The target was a GAF domain-containing protein from Bacillota.

Target sequence: MGLIRIQKTTQKVADAIAAVLDVDVSIVDEKLYRVAATGRNKNKIGERLPENCAFEMVEKNKEPMYIENPGSIKACSNCSVKGKCDVMSTIGYPIIDSDKLIGVIGIIAFDMRQKERIHKNYKSLLIFLGTLGSLISESLSNLKLTCCASKTY

Starting nanobody, numbered sequentially along the chain: QVQLVETGGGLVQAGGSLRLSCAASGRSISDFTVAWFRQAPGTEREFVALIRIDGFTRYADSVKGRFVISRDNDKNMAYLQMNSLKSEDTAIYYCGAREFPRVNGYNPGYKFDYWGQGTQVTVSS

Computed backbone of the complex, before any changes:
């Protein structure tokens, strides 16, 4: 049972992050399908992320990652959209429930203003994303505990 | 380059408590995941606990519920509080540090690259 079962909650978290930080947000499930999004990627909800993207490394290692300059060949060398990616900076933060990966919260900068906001605040952002990831994980766990109840957004 | 020095080891009776400290210098510990490892004679170095820059913690099953890792970025310190000690906890304890994956054109490092010299913990019956 994945994040799509709590899509409404997941979208509210993405919207809250975007409202506070004025950055683009994508939240993906464990199979790298976009469950929630704001800004530029809003029309890509339901689509899988490109092969070998940075968030795939976040999932594999279960550790957050901050990519300051994804245009670097070494940082993005295996990404399937290399050369067409207009992301200027990104943070990926894994959502973990009892050692099980359930998704990734992605903070995305598409312009220099967004990039600077991430750069200035990335340590505080990691703490903030950790808290929000826990809330998402708790929301999914609560849904499992109320298995007789109707699933709603 | 960050330098790490462990202190707080010693002899303690089973059931007792001990607090290990890891002092960092040269760079801010706030840029690192900090972990404790331990090694008894004739064994491989064993993971004990880690704490990431975002506050996430992870523990080996053998110490879960008994040990607490923490950090104080203002003092450039990390700690391992060890409670309910057992004879099998006897080992040299090492503090390790790994940079948070902050990539500026290069692949992130996920191995622990910086180590202290270790501090001996001995738990007597």
């Amino acid at each position: 049972m994945g994040l799509i079962r709590i899509q409404k909650t997941t979208q509210k978290v993405a919207d809250a992050i975007a409202a506070v930080l004025d950055v683009d947000v994508s939240i993906v499930d464990e199979k790298l399908y976009r469950v929630a999004a704001t800004g530029r990627n809003k029309n890509k909800i339901g689509e899988r992320l490109p092969e070998n993207c940075a968030f795939e490394m976040v999932e594999k290692n279960k550790e957050p990652m901050y990519i300051e300059n994804p245009g670097s060949i070494k940082a993005c060398s295996n990404c399937s959209v290399k050369g067409k990616c207009d992301v200027m900076s990104t943070i990926g933060y894994p959502i973990i429930d009892s050692d099980k990966l359930i998704g990734v919260i992605g903070i995305i900068a598409f312009d220099m203003r967004q990039k600077e906001r991430i750069h200035k605040n990335y340590k505080s952002l990691l703490i903030f994303l950790g808290t929000l990831g826990s809330l998402i994980s708790e929301s999914l766990s609560n849904l499992k505990l109320t298995c007789c109840a109707s699933k709603t957004y | 380059q960050v330098q790490l020095v462990e202190t707080g080891g010693g002899l303690v009776q089973a059931g007792g408590s001990l607090r290990l400290s890891c002092a960092a210098s040269g760079r801010s510990i706030s840029d690192f995941t900090v972990a404790w490892f331990r090694q008894a004679p004739g064994t491989e170095r064993e993971f004990v606990a880690l704490i990431r820059i975002d506050g996430f913690t992870r523990y080996a099953d053998s110490v879960k519920g008994r040990f607490v890792i923490s950090r104080d970025n203002d003092k450039n310190m990390a700690y391992l509080q060890m409670n309910s000690l057992k004879s099998e906890d006897t080992a040299i304890y090492y503090c390790g540090a790994r940079e948070f994956p902050r990539v500026n054109g290069y692949n992130p490092g996920y191995k622990f690259d910086y180590w202290g010299q270790g501090t001996q913990v001995t738990v007597s019956s």

All structures here were computed rather than measured, so every effect on binding is a prediction.

The P101->R mutant, set against the starting design, was predicted to be a stronger binder. In CDR3, proline had rested on target E63 and made a backbone hydrogen bond with Y66. Arginine lay against target Y66, E68 and H119 and formed a salt bridge with E68. Its neighbor R102 gave up its own bridge to E68 and its hydrogen bond to Y122, but gained backbone bonds with Y66 and E68. The benefit probably came from this rearrangement as a whole, and the mutant became the incumbent.

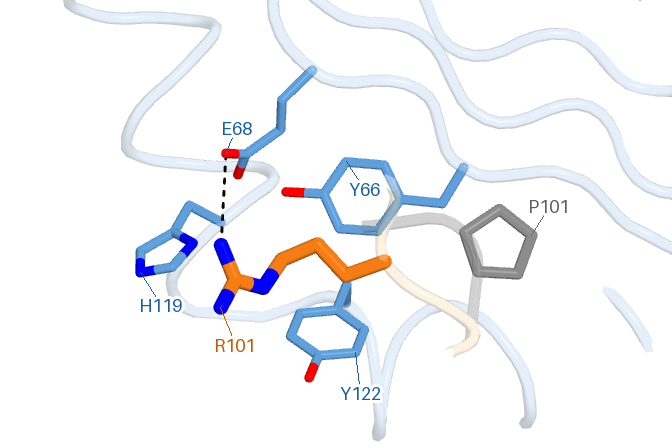
P101->R near target Y66, E68, H119 and Y122, with the old side chain gray, the new one orange and target residues blue. Here and below, any dashes link polar atoms that lie close in one sampled model; some don't hold up in repeat predictions, and the text doesn't count them.

D54->G probably impaired binding severely. This CDR2 aspartate had hydrogen-bonded to target Y93 and leaned on L126, whereas glycine only grazed L126 and I127. Binder R52 also lost its bond to Y93, though it found new partners in K62 and E63. Losing the polar hold on Y93, perhaps along with a looser loop, was the likely cost.

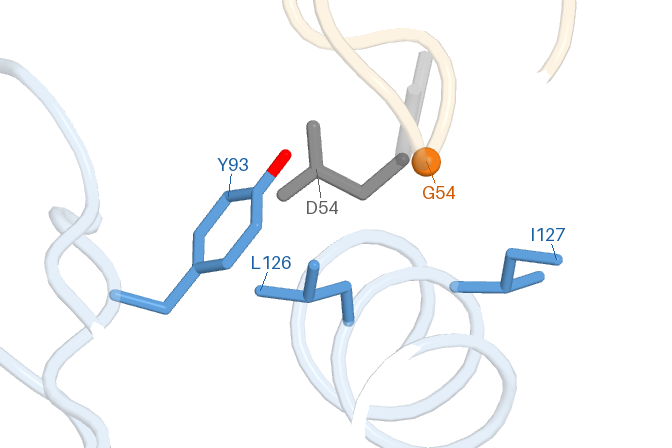
D54->G with target Y93, L126 and I127.

One would have expected the Y110->L mutant to bind about as tightly as the incumbent. The CDR3 tyrosine had covered target M57, N61, E63 and M65 and hydrogen-bonded to the E63 backbone. Leucine kept only N61, while binder R52 gained a salt bridge with E63. Either the ring's contacts were worth little or the new bridge offset their loss. The incumbent kept Y110.

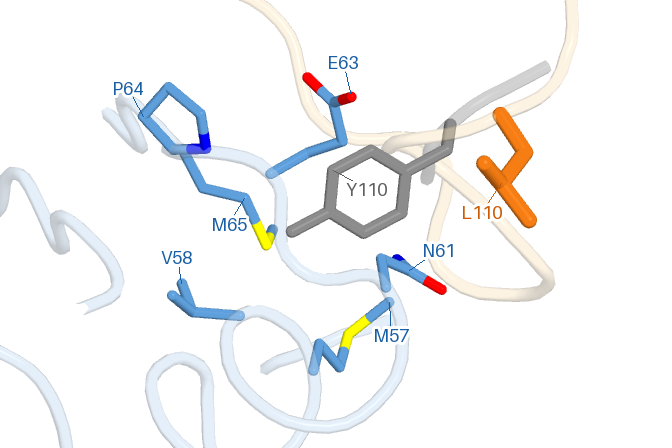
Y110->L with target M57, N61, E63 and M65.

For this binder, R52->Y + Y110->A greatly hindered predicted binding. R52 in CDR2 had sat on target P64 and bonded to Y93, but the mutant could not be placed on the target with confidence. Since leucine had been tolerated at 110, a bulky ring at 52 was the more suspect change, although alanine removed more than leucine did and neither mutation was tested alone.

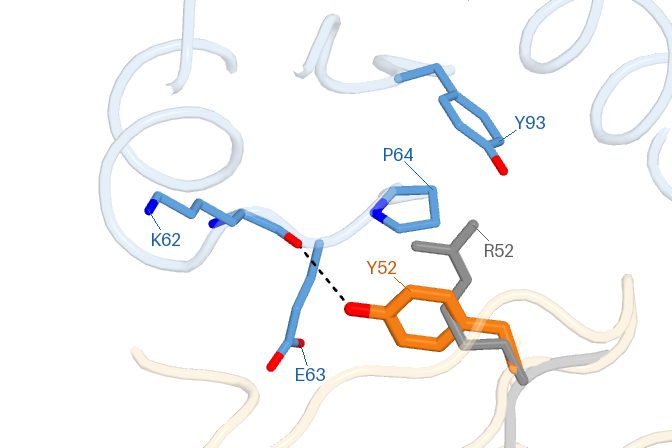
R52->Y with target K62, E63, P64 and Y93.

The F100->H mutant, set against the incumbent, was modeled as a far weaker binder. This CDR3 phenylalanine had nestled among target P64, M65, Y66, Y122 and L126, and with histidine no reliable complex emerged. A smaller, more polar ring presumably could not satisfy that largely hydrophobic patch.

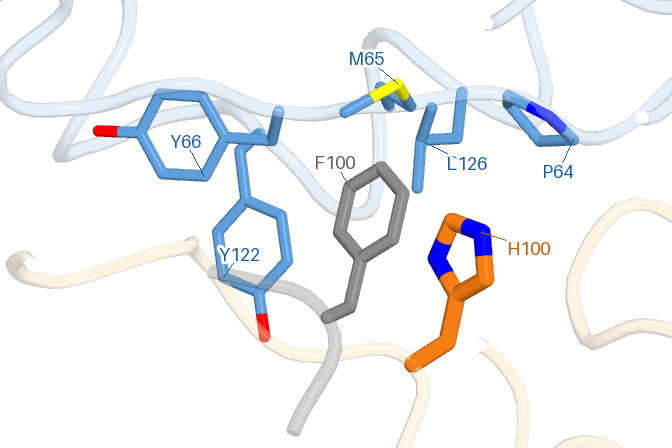
F100->H with target P64, M65, Y66, Y122 and L126.

Y106->G probably made no difference to binding. In the incumbent, this CDR3 tyrosine merely brushed target I73, and glycine did the same. The ring apparently contributed little from the rim of the interface, and the mutation was not kept.

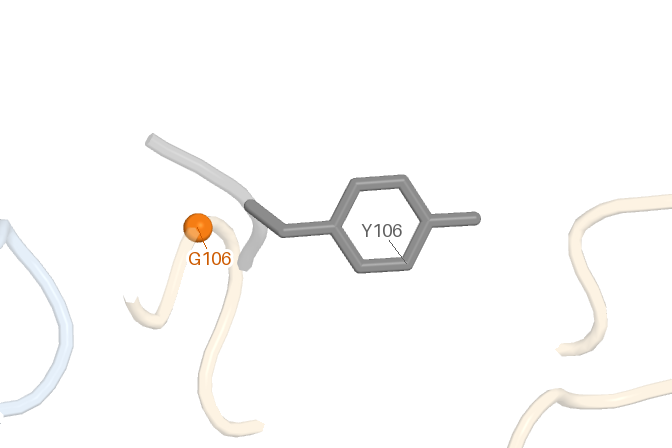
Y106->G, with no target residue near enough to be drawn.

One would have expected the D31->E mutant to bind far more weakly than the incumbent. The CDR1 aspartate had formed a salt bridge with target K123. Glutamate preserved the charge, yet left the binding mode uncertain. The bridge may have depended on the shorter side chain, but the contacts did not explain so large a loss.

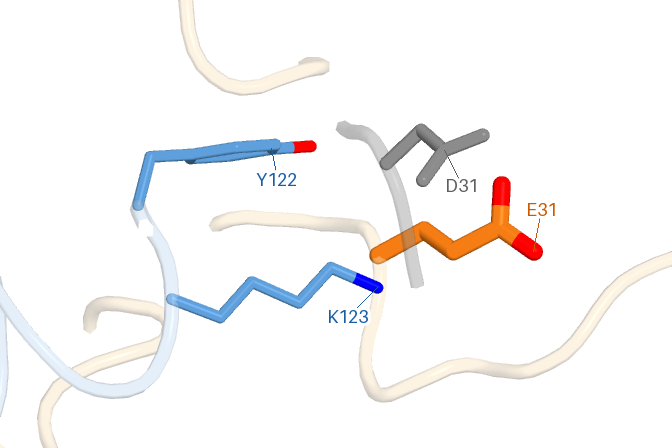
D31->E with target Y122 and K123.

R58->N + F100->H hindered binding heavily in the prediction, and no dependable pose was found. The pair removed a CDR2 salt bridge to target E63 and again put histidine in the hydrophobic patch. Because F100->H had done comparable damage alone, the mutant said little about binder R58.

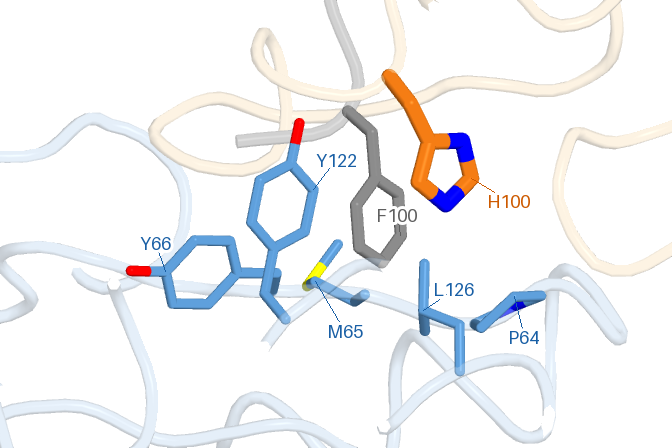
F100->H with target P64, M65, Y66, Y122 and L126.

The R52->A + R101->P mutant was computed to be a much weaker binder than the incumbent. Alanine scarcely reached target P64 and could not bond to Y93. Proline recovered its backbone bond with Y66, but the salt bridge to E68 disappeared, as did binder R102's backbone bonds. Undoing the earlier gain at 101 likely explained part of the loss, leaving alanine's share unknown.

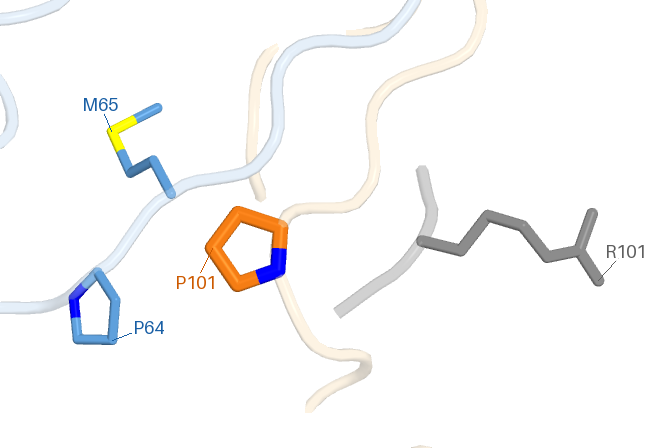
R101->P with target P64 and M65.

V103->D probably impaired binding. The CDR3 valine had only skimmed target E68, and aspartate put a negative charge beside that glutamate. Binder R101 also lost contact with H119. Repulsion was the natural reading, and it suggested that even a lightly engaged position had to respect the target's local charge.

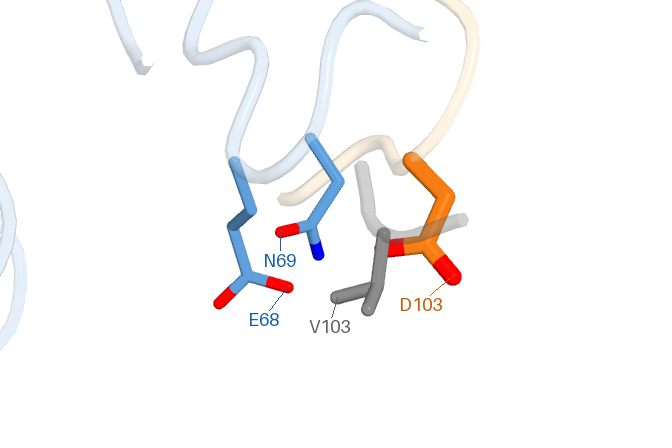
V103->D with target E68 and N69.

One would have expected the R52->V + D113->A mutant to bind far more tightly than the incumbent. Valine gave up arginine's hydrogen bond to target Y93 but stayed on P64. Binder D54 now packed against Y93, and F56 settled onto K62 and E63, although S30 and Y110 lost hydrogen bonds. A compact hydrophobic residue at 52 may have let CDR2 sit closer, with alanine perhaps too small and tyrosine too large. Position 113 in CDR3 had no stable target contact before or after, but an indirect effect remained possible, so the credit belonged to the pair. This mutant became the incumbent.

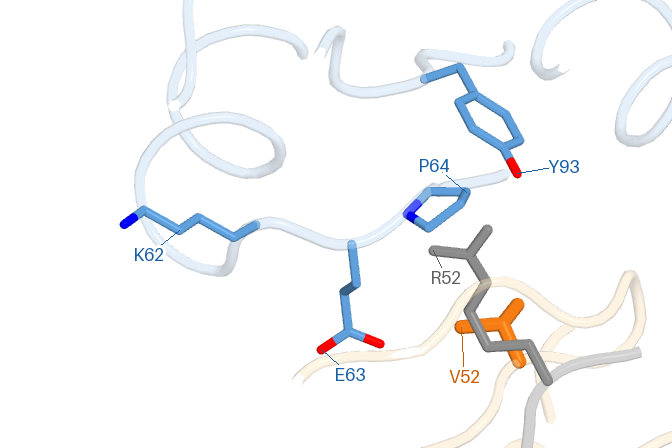
R52->V with target K62, E63, P64 and Y93.

For this binder, R101->F hindered predicted binding. Arginine had lain along target Y66 and Y122 while pairing with E68. Phenylalanine made only glancing contact with Y66, and binder V103 lost a backbone hydrogen bond to N69. Together with the proline results, this suggested that the site rewarded a long, positive side chain over a nonpolar one.

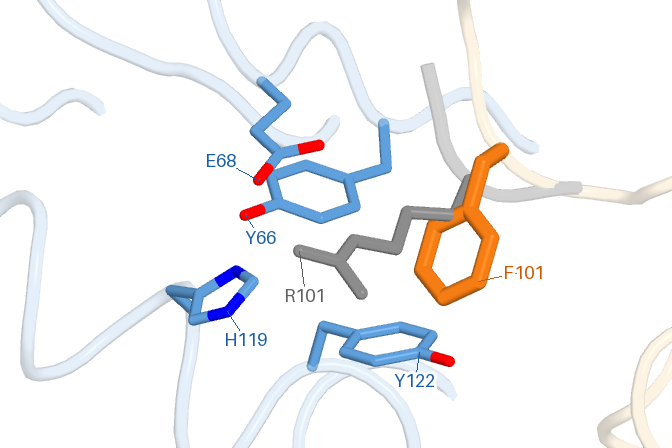
R101->F with target Y66, E68, H119 and Y122.

The R102->Y mutant, set against the incumbent, was predicted to be an equivalent binder. Arginine's remaining link to the target had been a backbone hydrogen bond with E68, and tyrosine sat loosely near Y66, I67 and E68 without it. With R101 supplying the salt bridge, a second charge seemed dispensable. The incumbent was unchanged.

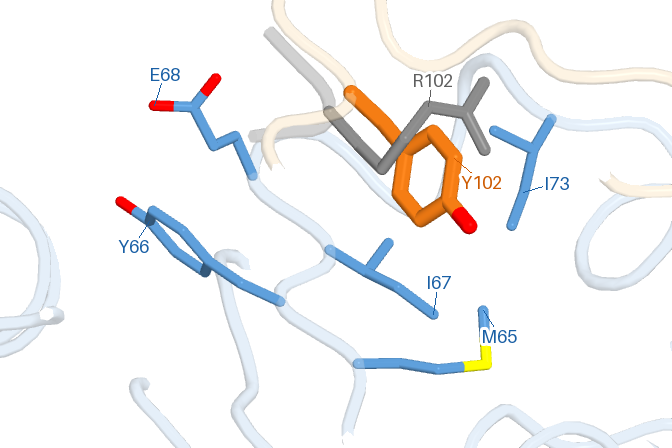
R102->Y with target Y66, I67 and E68.

I53->H + F56->Y probably impaired binding. In CDR2, isoleucine had touched target Y122, K123 and L126, and histidine let go of L126. Tyrosine kept phenylalanine's contacts with K62, E63, P64, Y93 and P94 and added a hydrogen bond to the K62 backbone. That pointed toward lost hydrophobic packing at 53, though the mutations were not separated and several other contacts shifted.

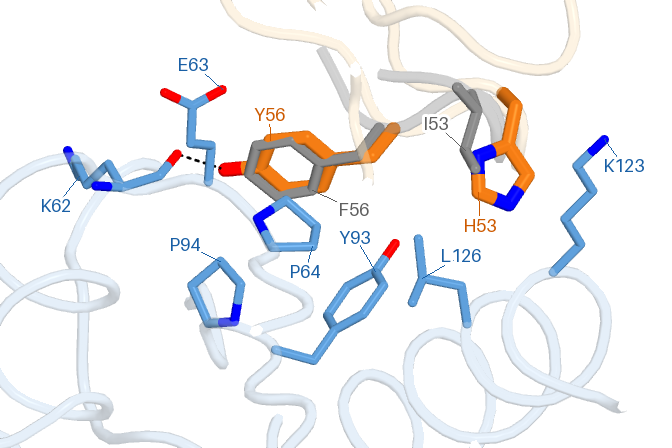
I53->H + F56->Y with target K62, E63, P64, Y93, P94, K123 and L126.

One would have expected the F100->L + Y106->F mutant to bind much more weakly than the incumbent. Leucine held on to target Y122 and L126 but no longer reached P64, M65 or Y66. Phenylalanine at 106 met M57, where tyrosine had only grazed S72. As 106 had earlier tolerated glycine, leucine was the likelier cause, implying that position 100 needed the span of a ring as well as hydrophobicity.

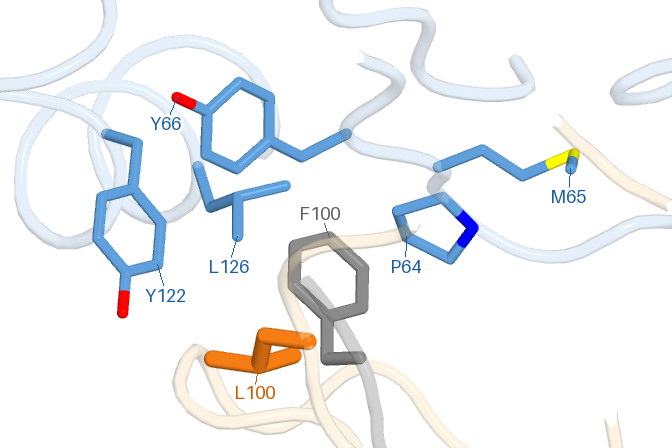
F100->L with target P64, M65, Y66, Y122 and L126.

L50->K + F100->K sharply hindered predicted binding and yielded no trustworthy complex. L50 in CDR2 had hardly met target E63, whereas F100 had filled the hydrophobic patch. Burying a charge there would be costly, in keeping with the other replacements at 100, but lysine at 50 could also have contributed.

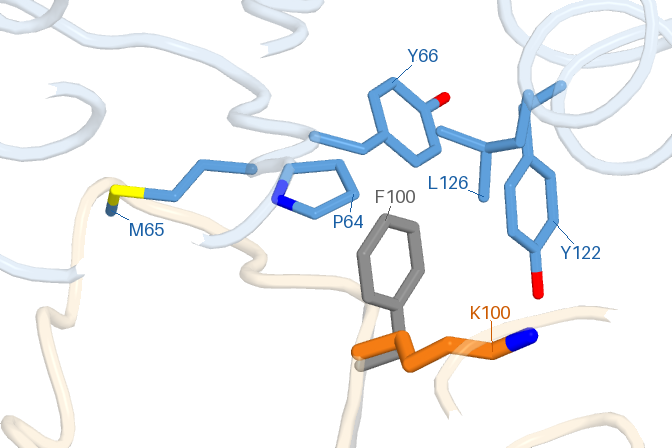
F100->K with target P64, M65, Y66, Y122 and L126.

The D31->V + F56->V mutant was modeled as a far weaker binder than the incumbent, with no well-defined position on the target. Valine at 31 could not form the salt bridge to target K123, and valine at 56 was probably too small to cover the surface from P64 to P94. Either loss might have been enough.

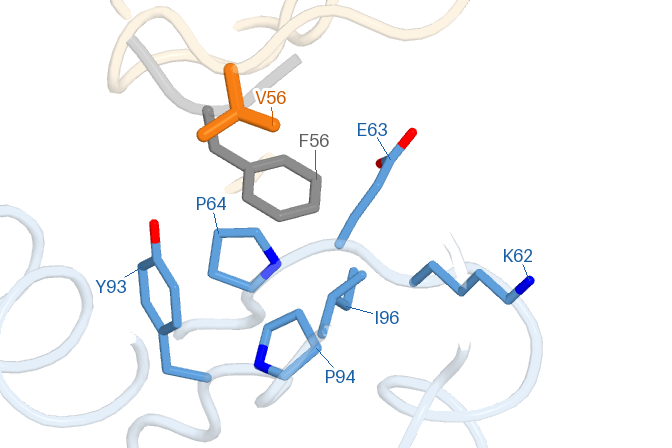
F56->V with target K62, E63, P64, Y93, P94 and I96.

The best design overall therefore carried R52->V + P101->R + D113->A. It was predicted to bind far better than the starting nanobody, through a confidently modeled interface.

Final sequence: QVQLVETGGGLVQAGGSLRLSCAASGRSISDFTVAWFRQAPGTEREFVALIVIDGFTRYADSVKGRFVISRDNDKNMAYLQMNSLKSEDTAIYYCGAREFRRVNGYNPGYKFAYWGQGTQVTVSS

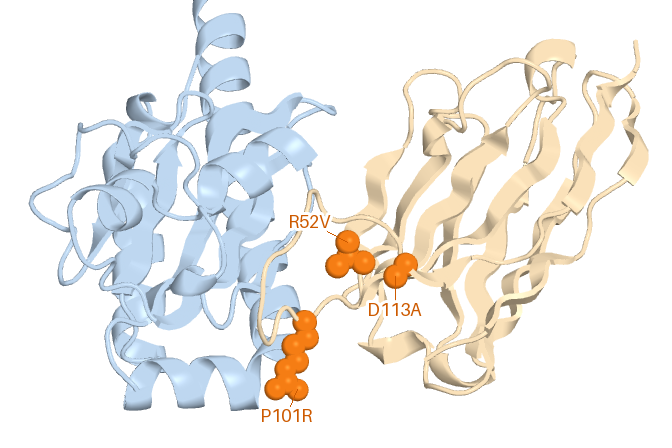
The final complex, with the target pale blue, the binder pale orange and side chains that differ from the start as orange spheres.

Against this target, the predictions favored a hydrophobic center flanked by well-placed polar contacts. Binder F100 filled the patch formed by target P64, M65, Y66, Y122 and L126, and every mutant that replaced it fared far worse. Around it, binder R101 paired with target E68, D31 with K123, and D54 with Y93. The combined mutations also supported, less directly, a compact hydrophobic residue at 52 against target P64, an aliphatic one at 53 against L126, and an aromatic one at 56 over P64, Y93 and P94. Alanine at 113 came with valine at 52 and had no demonstrated role of its own.

Binder positions 102, 106 and 110 each accepted a substitution with little predicted effect. The changes the predictions disfavored were a smaller, polar or charged residue at 100, an acid at 103 beside target E68, loss of the positive charge at 101, removal of the side chain at 54, and even the lengthening of aspartate to glutamate at 31.